Scientist: The target is a NUDIX hydrolase from Thermomonosporaceae, with this sequence: MATSIAAPQTAAHAVLTDPRGLVLLVNPAYKKRWHLPGGYVHEGELPSAGVAREVREELAITPRLPSTPSVIAWAPHAGDRLLMYYAAKLTSHQARDVRISGNEIIGFRWCDQHALDQWLHPTVGERVRLTLQASRRGQTLYTEPGRTLEI

The starting design is an 86-residue minibinder: SENEKLFEEVLDLFLEKMEKRLKKKGIKVKNRDDAIRATIDYLKDEDYLFWIFKRVILEAKEKNPGIDKLALLLMFRELVEKVKAQ

Predicted complex (target, then binder):
Amino acid sequence: MATSIAAPQTAAHAVLTDPRGLVLLVNPAYKKRWHLPGGYVHEGELPSAGVAREVREELAITPRLPSTPSVIAWAPHAGDRLLMYYAAKLTSHQARDVRISGNEIIGFRWCDQHALDQWLHPTVGERVRLTLQASRRGQTLYTEPGRTLEI
Amino acid sequence: SENEKLFEEVLDLFLEKMEKRLKKKGIKVKNRDDAIRATIDYLKDEDYLFWIFKRVILEAKEKNPGIDKLALLLMFRELVEKVKAQ
């Protein structure tokens, strides 16, 4: 019997809100669903640096992001993933300056927190809500299928 | 074209990875289109499908930095739609 060791891919995503509390979503050219800004963390790159890089590359802004995530998620589907979600409030100036940059994203939108499920996979929408909750409370939450724990 | 050649190479790598998982689950496939369809059914979600394919592209770009990631993703989208339409 052979057992394999998990080697999860790591991604970092940003839950960016404007002064009205609307959440920034992006639309990739090759998918039907909308997503959060973010992507894979590169070898030798800190997750906080990776999410900052993705936000700059996709949206042409450089907001100050926290050094710690608000949500850490273990996602075993489709090849074991460790996902980190960073919350940041944009200033009015930063929100106005959002521009699609690069070629993978064809649009963005500001989404009411109660309408997230119209655009996002339900699991992602839940993580967005948890991220905003954790950020307000100064917490970091860990989640995996079937449970969420404060850490 | 160069993108078509690279797409076929990346697709073969992607299918190789998925066929190992399908085999572990006892899922047999007859041909390439059948393998693609079986993979879609196994993953149950297109977002996961693209997540994995994008990873394979990134691995391929380590050896060939000139790879046009978006072009390959769009070609993969077309293939997925074609297979689902059958």

Where does it sit on the target?

Colleague: On a site made mostly of loops, with some strand residues. The target offers aromatic rings at Tyr30 and Tyr40, positive charges at Lys31, Arg33 and Arg81, a loop carrying His77 and Ala78, and a negative charge at Glu104. The binder faces them mainly with helices 3 and 4. All the structures and outcomes we discuss are computed predictions, not laboratory measurements.

Scientist: Each candidate builds on the best design so far, the incumbent. What does Arg21→Leu do in helix 1?

Colleague: It ranks about level, so the starting design remains the incumbent. Arg21 only grazes the target's Ala78 and Gly79, and leucine makes no lasting contact, which suggests that this position contributes little here.

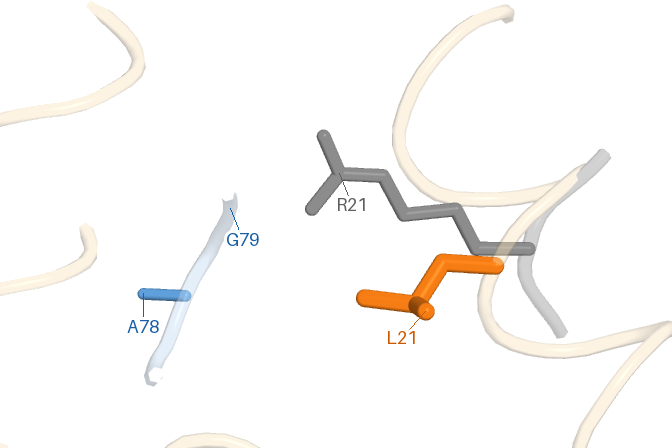
Arg21→Leu is shown near target Ala78 and Gly79, with the old side chain gray, the new one orange and target residues blue. Only one of the repeated predictions is pictured each time, with dashes for its possible hydrogen bonds; the text counts only contacts that most of the models share.

Scientist: What about Trp51→Lys with Arg55→Lys, both in helix 3?

Colleague: That candidate ranks lower. Trp51 lies against the target's Ala11, Tyr40, Arg81 and Leu83 and hydrogen-bonds to Tyr40, while Arg55 rests on target Gln9 and Tyr40. The mutant cannot be placed reliably. Replacing a broad ring with a positive charge beside target Arg81 may be unfavorable, but either mutation could contribute.

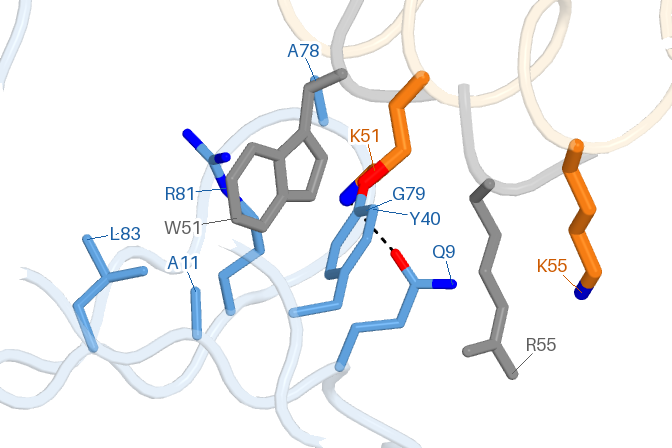
Trp51→Lys and Arg55→Lys appear with target Gln9, Ala11, Tyr40, Arg81 and Leu83.

Scientist: And Glu46→Asp with Lys54→Glu, in the same helix?

Colleague: It ranks higher and becomes the incumbent. Glu46 brushes target Lys32, whereas the shorter aspartate has no regular partner. Position 54 gives up a hydrogen bond to target Tyr30 and a salt bridge to Glu104, settling against Tyr40 instead. Binder Asp47 and Tyr48 gain contact with target His121, though some packing is lost elsewhere. These exchanges don't clearly explain the gain, and neither mutation can take sole credit.

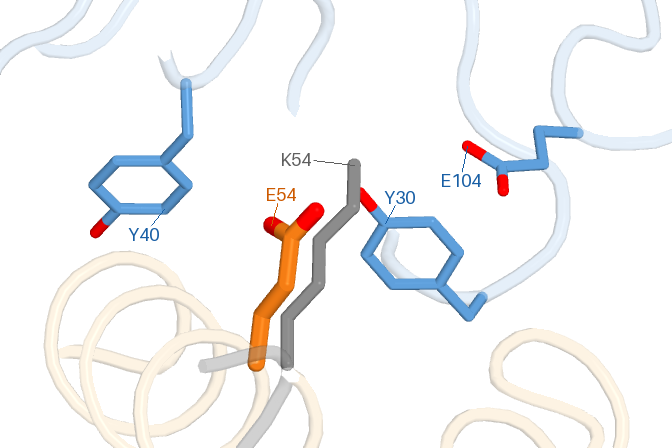
Lys54→Glu is shown with target Tyr30, Tyr40 and Glu104.

Scientist: How does Asp47→Gln fare with Leu70→Lys?

Colleague: It ranks far lower. In helix 3, Asp47 forms salt bridges with the target's Lys31 and Arg33, and in helix 4, Leu70 sits against target Asn103 and Glu104. No dependable arrangement emerges for this candidate. Neutral glutamine cannot keep those charge pairs, which is one plausible cost.

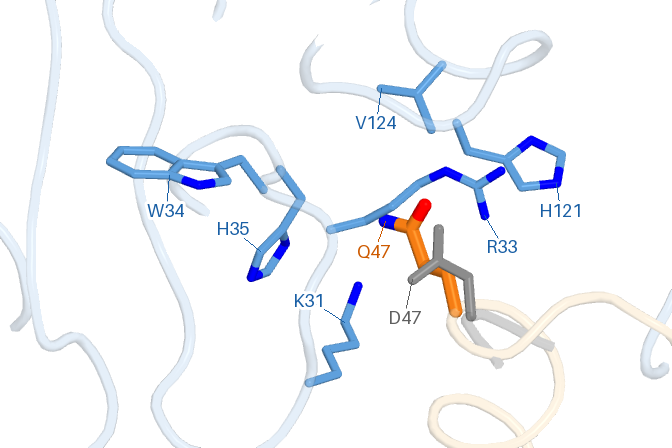
Asp47→Gln is laid onto the earlier design's pose beside target Lys31, Arg33 and His121.

Scientist: Suppose the mutations are Asp47→Arg and Leu58→Glu.

Colleague: The ranking is again far lower, and the binder's placement is uncertain. Arginine would bring positive charge toward the target's Lys31 and Arg33. Further along helix 3, glutamate replaces a hydrophobic side chain that covers target Tyr40. Both could hurt.

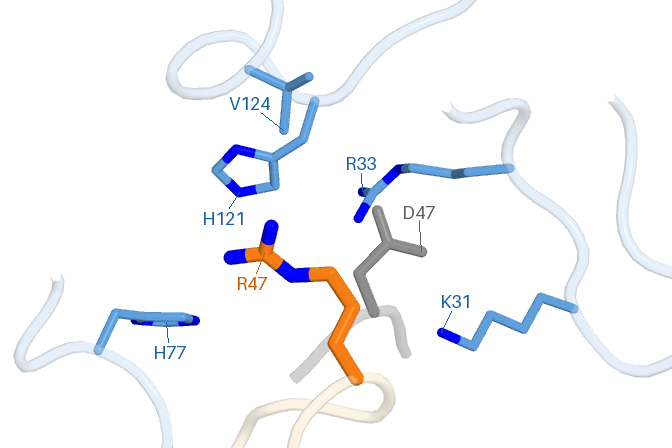
Asp47→Arg appears with target Lys31, Arg33, His77 and His121.

Scientist: What happens with Trp51→Leu and Lys69→Gly?

Colleague: They rank far lower than the incumbent. There, Trp51 touches the target's Arg81 and Val124, and Lys69 in helix 4 pairs with target Glu104. Leucine offers less surface, while glycine removes the charge and tends to loosen helices. Without a trustworthy model of the mutant complex, these remain possible reasons.

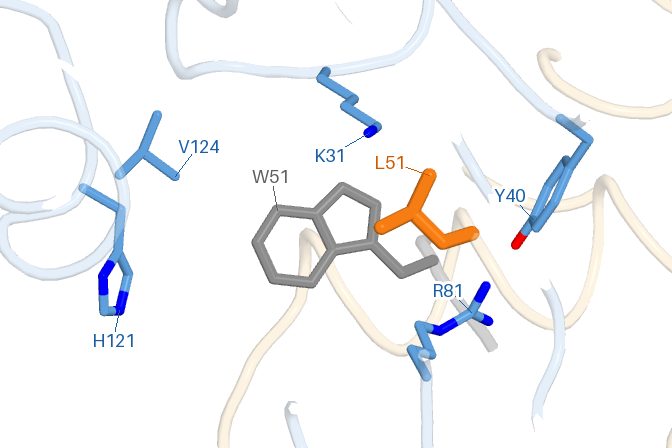
Trp51→Leu is shown among target Tyr40, Arg81, His121 and Val124.

Scientist: And Tyr48→Lys together with Leu74→Lys?

Colleague: This pair also ranks far lower. Tyr48 in helix 3 nestles against target His77, Ala78 and His121, and Leu74 in helix 4 meets target Ala29 and Tyr30. Where the lysines would sit is unresolved, but flexible, charged side chains probably substitute poorly for that packing.

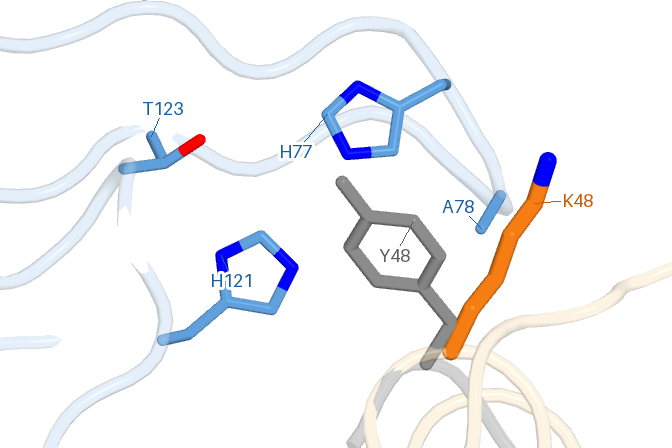
Tyr48→Lys appears beside target His77, Ala78, His121 and Thr123.

Scientist: What does Ile52→Ala do on its own in helix 3?

Colleague: It ranks higher and is carried forward. Alanine still reaches target Ala78, as isoleucine does. Binder Arg21 gains a hydrogen bond to the backbone of target His77, Leu43 meets that same histidine, and Arg55 gains a backbone hydrogen bond with target Gln9, although Trp51 loses its own with target Tyr40. The smaller side chain may let the binder settle more snugly against the loop.

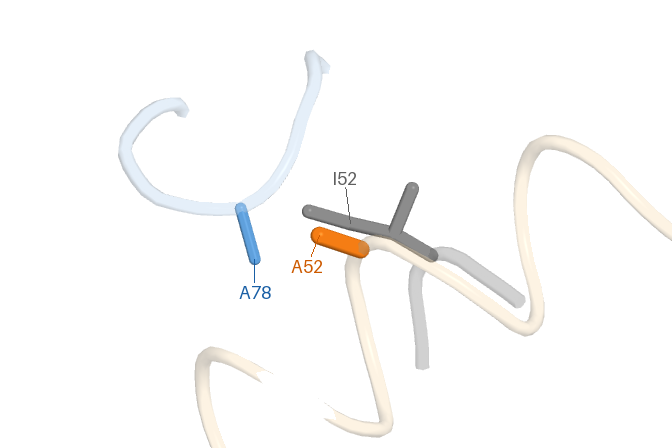
Ile52→Ala is shown next to target Ala78.

Scientist: How about Arg21→Leu now, combined with Tyr48→Glu?

Colleague: The combination ranks lower. Leucine drops the hydrogen bond to target His77. Glu48 still touches that histidine and gains a salt bridge to target Arg81, but lacks the tyrosine's contacts with Ala78 and His121. The earlier neutral result for Arg21→Leu doesn't clear it here, because Arg21 now has a hydrogen bond to lose.

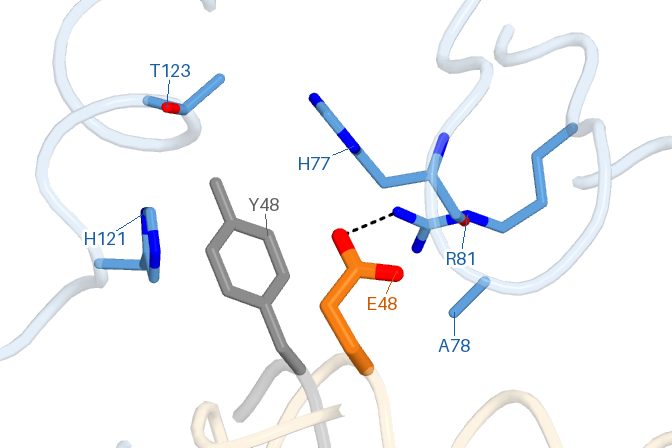
Tyr48→Glu appears with target His77, Ala78, Arg81 and His121.

Scientist: Where do Trp51→Glu and Arg77→Lys leave the design?

Colleague: Lower in the ranking. Glu51 forms a salt bridge with target Arg81 but gives up the ring's contacts with His121 and Val124. In helix 4, Lys77 stays against target Tyr30 without the arginine's hydrogen bond to the backbone of target Ala29. The new charge pair apparently fails to offset the combined losses.

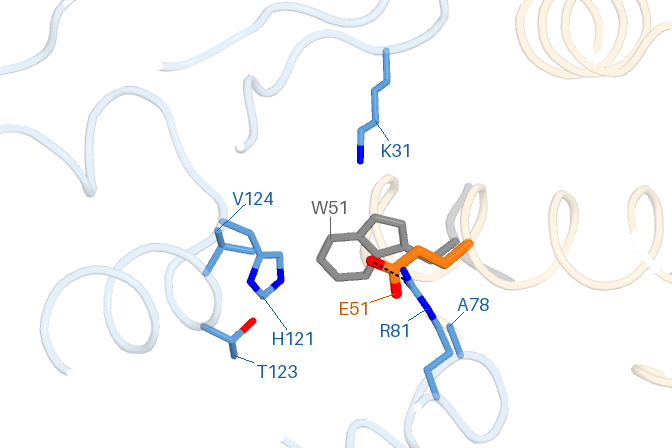
Trp51→Glu is shown with target Lys31, Arg81, His121 and Val124.

Scientist: What about Ala52→Glu and Arg55→Lys?

Colleague: That candidate ranks lower. Ala52 fits against target Ala78, whereas glutamate only skims Ala78 and Gly79. Arg55 hydrogen-bonds to the target backbone at Ala7 and Asp80, but lysine retains just the packing against Gln9. Arginine's branched tip can bridge several acceptors, so losing it may matter, as may the added bulk and charge at position 52.

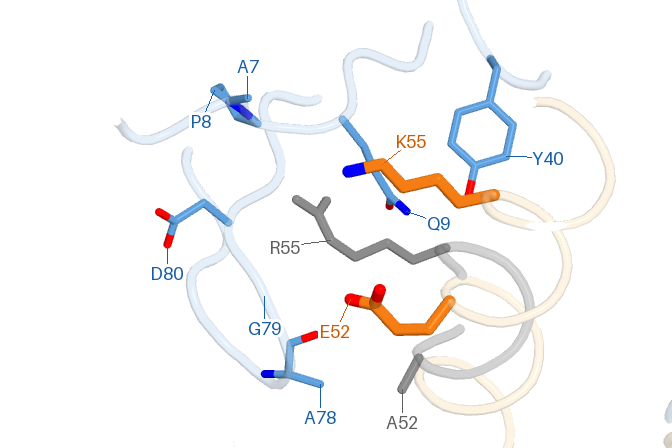
Ala52→Glu and Arg55→Lys appear with target Ala7, Gln9, Ala78, Gly79 and Asp80.

Scientist: And Tyr48→Pro alone?

Colleague: It ranks lower. Proline keeps contact with target His77 but not Ala78 or His121, and binder Arg55 loses its backbone hydrogen bond with target Gln9. This single mutation supports a preference for tyrosine, probably because its ring spans more of the site, though proline might also disturb the helix.

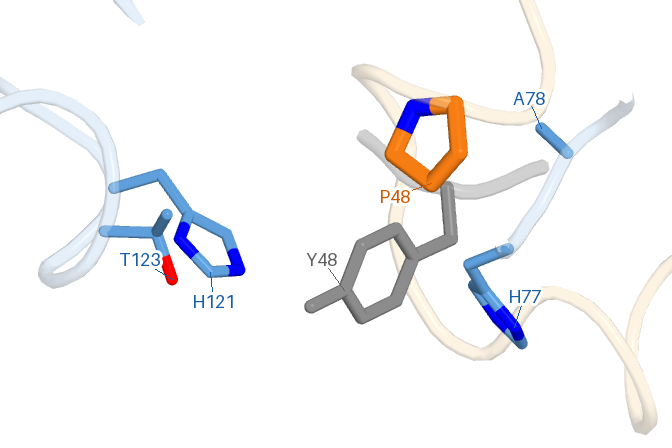
Tyr48→Pro is shown beside target His77, Ala78, His121 and Thr123.

Scientist: How do Leu43→Ser and Leu70→Arg compare with the incumbent?

Colleague: They rank far lower. Leu43 in helix 2 leans on target His77, and Leu70 on target Asn103 and Glu104. One might expect arginine to pair with that glutamate, but the prediction gives no reliable placement. Both candidates with a positive charge at position 70 fare badly, although each carries a second mutation.

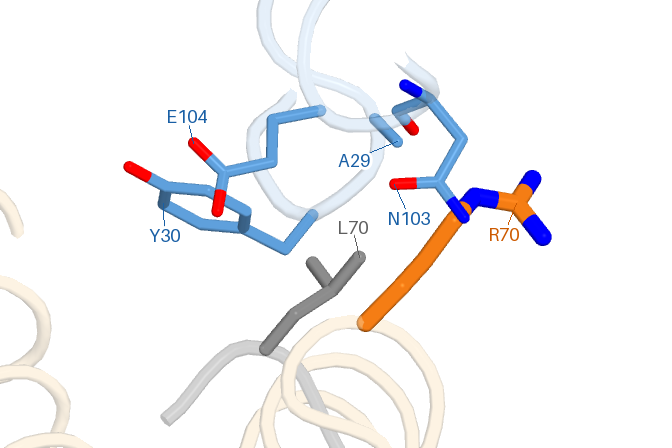
Leu70→Arg appears with target Ala29, Tyr30, Asn103 and Glu104.

Scientist: What comes of Leu43→Phe with Tyr48→Lys?

Colleague: A far lower ranking. Position 43 shifts from target His77 to Ala78, and Lys48 keeps only His77 among the tyrosine's partners. Binder Asp45 also loses its salt bridge to target Arg33, and Asp47 its contact with target His121, so the disturbance seems to spread to the neighboring acidic residues.

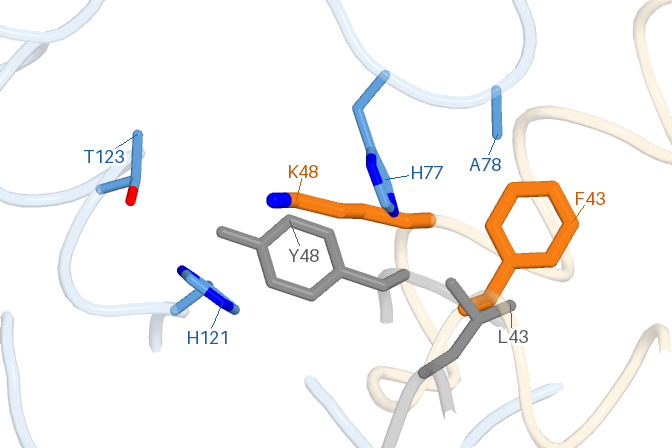
Leu43→Phe and Tyr48→Lys are shown with target His77, Ala78, His121 and Thr123.

Scientist: And Asp47→Ile by itself?

Colleague: It ranks far lower, with no convincing bound arrangement. Isoleucine cannot form the aspartate's salt bridges to target Lys31 and Arg33. Here the effect belongs to position 47 alone, and a need for negative charge would also fit the glutamine and arginine candidates.

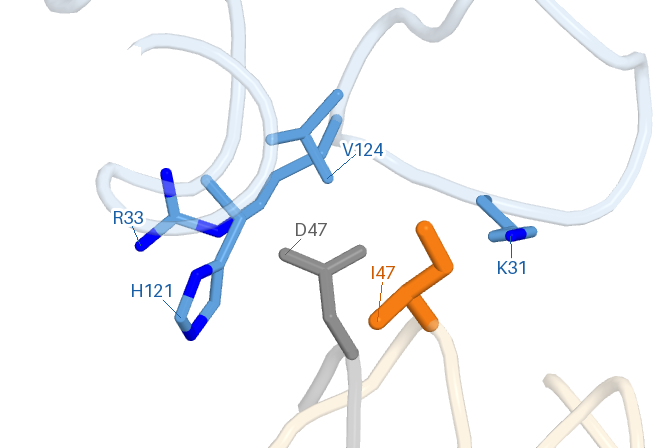
Asp47→Ile appears beside target Lys31, Arg33, His121 and Val124.

Scientist: What happens with Trp51→Asp and Arg55→Tyr?

Colleague: The pair ranks higher, making a new incumbent. Asp51 gives up the ring's contacts with target His121 and Val124, but forms salt bridges to both Lys31 and Arg81 and a backbone hydrogen bond with Tyr40. Binder Asp47 meanwhile loses its bridge to that lysine. Tyr55 lacks the arginine's hydrogen bonds and lies against target Gln9 and Tyr40. Aspartate may suit the space between the two positive charges, since the earlier Glu51 pairs only with target Arg81, but the accompanying mutations differ, so the credit can't be divided.

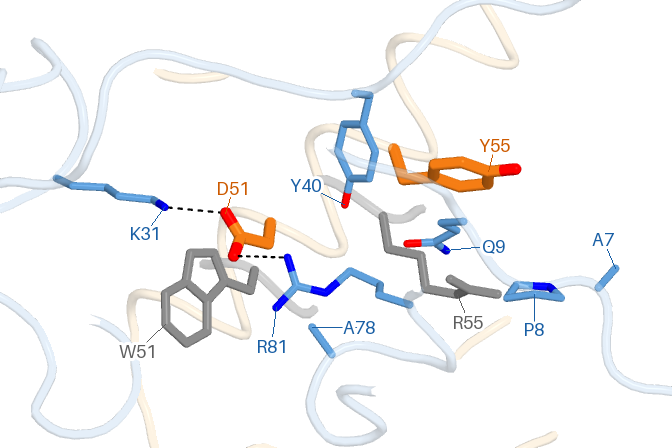
Trp51→Asp and Arg55→Tyr are shown with target Gln9, Lys31, Tyr40 and Arg81.

Scientist: How about Asp45→Trp with Tyr55→Asn?

Colleague: That ranks far lower. Asp45, in the loop before helix 3, makes a salt bridge to target Arg33 and a hydrogen bond to His121, whereas tryptophan merely rests against those residues and Pro122. Asn55 makes hydrogen bonds with target Gln9, Tyr40 and Ala78, but the ring's packing on Tyr40 is gone, as is binder Asp51's backbone hydrogen bond there. The lost charge, the lost ring or both may outweigh the new contacts.

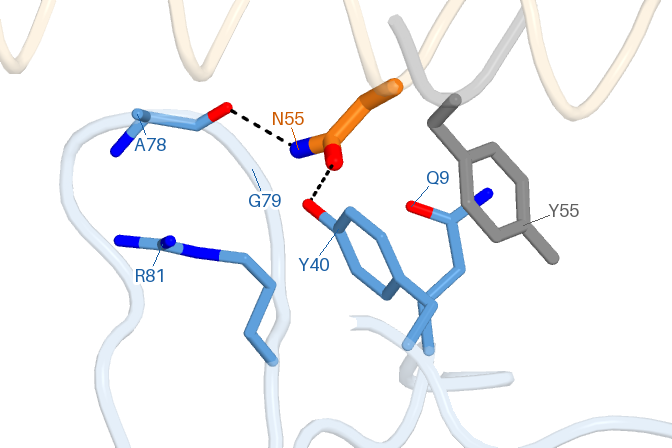
Tyr55→Asn appears with target Gln9, Tyr40, Ala78, Gly79 and Arg81.

Scientist: Which design ranks highest overall?

Colleague: The one carrying Glu46→Asp, Trp51→Asp, Ile52→Ala, Lys54→Glu and Arg55→Tyr. It ranks far higher than the start, and its interface is predicted with confidence. Its sequence is: SENEKLFEEVLDLFLEKMEKRLKKKGIKVKNRDDAIRATIDYLKDDDYLFDAFEYVILEAKEKNPGIDKLALLLMFRELVEKVKAQ

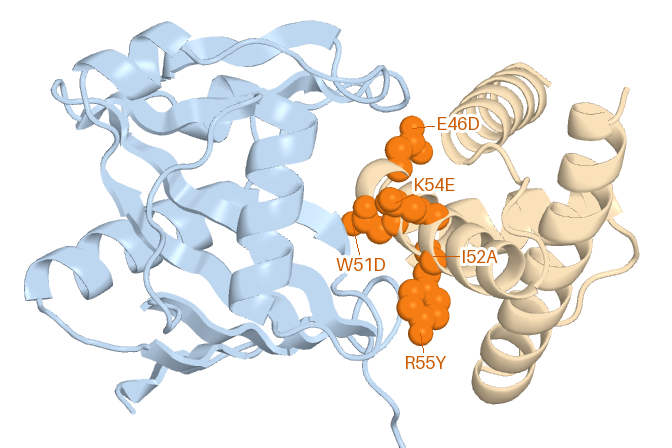
The final complex is shown with the target pale blue, the binder pale orange and the side chains that differ from the start as orange spheres.

Scientist: So what does this target want from a binder?

Colleague: The predictions favor aspartates at binder positions 45, 47 and 51, facing the target's Lys31, Arg33 and Arg81, with the clearest evidence for Asp47. They also favor a tyrosine at 48 and a small residue at 52, against the target loop holding His77 and Ala78.

Binder Glu54, Tyr55 and Leu58 cover target Tyr40. In helix 4, Leu74 and Arg77 meet target Tyr30, while Lys69 and Leu70 engage target Glu104. Support for these comes from paired mutations, and binder Phe50 and Leu73, also against target Tyr30, are untested.

The predictions argue against removing the charge at 47, losing the ring at 48, adding bulk at 52, or replacing the interface leucines with charged residues. Extra acidity needs care too, since binder Glu54 and Glu62 already lie near target Glu104 and Glu43. The favored pattern puts negative charge where the target is positive, with rings and leucines against its tyrosines.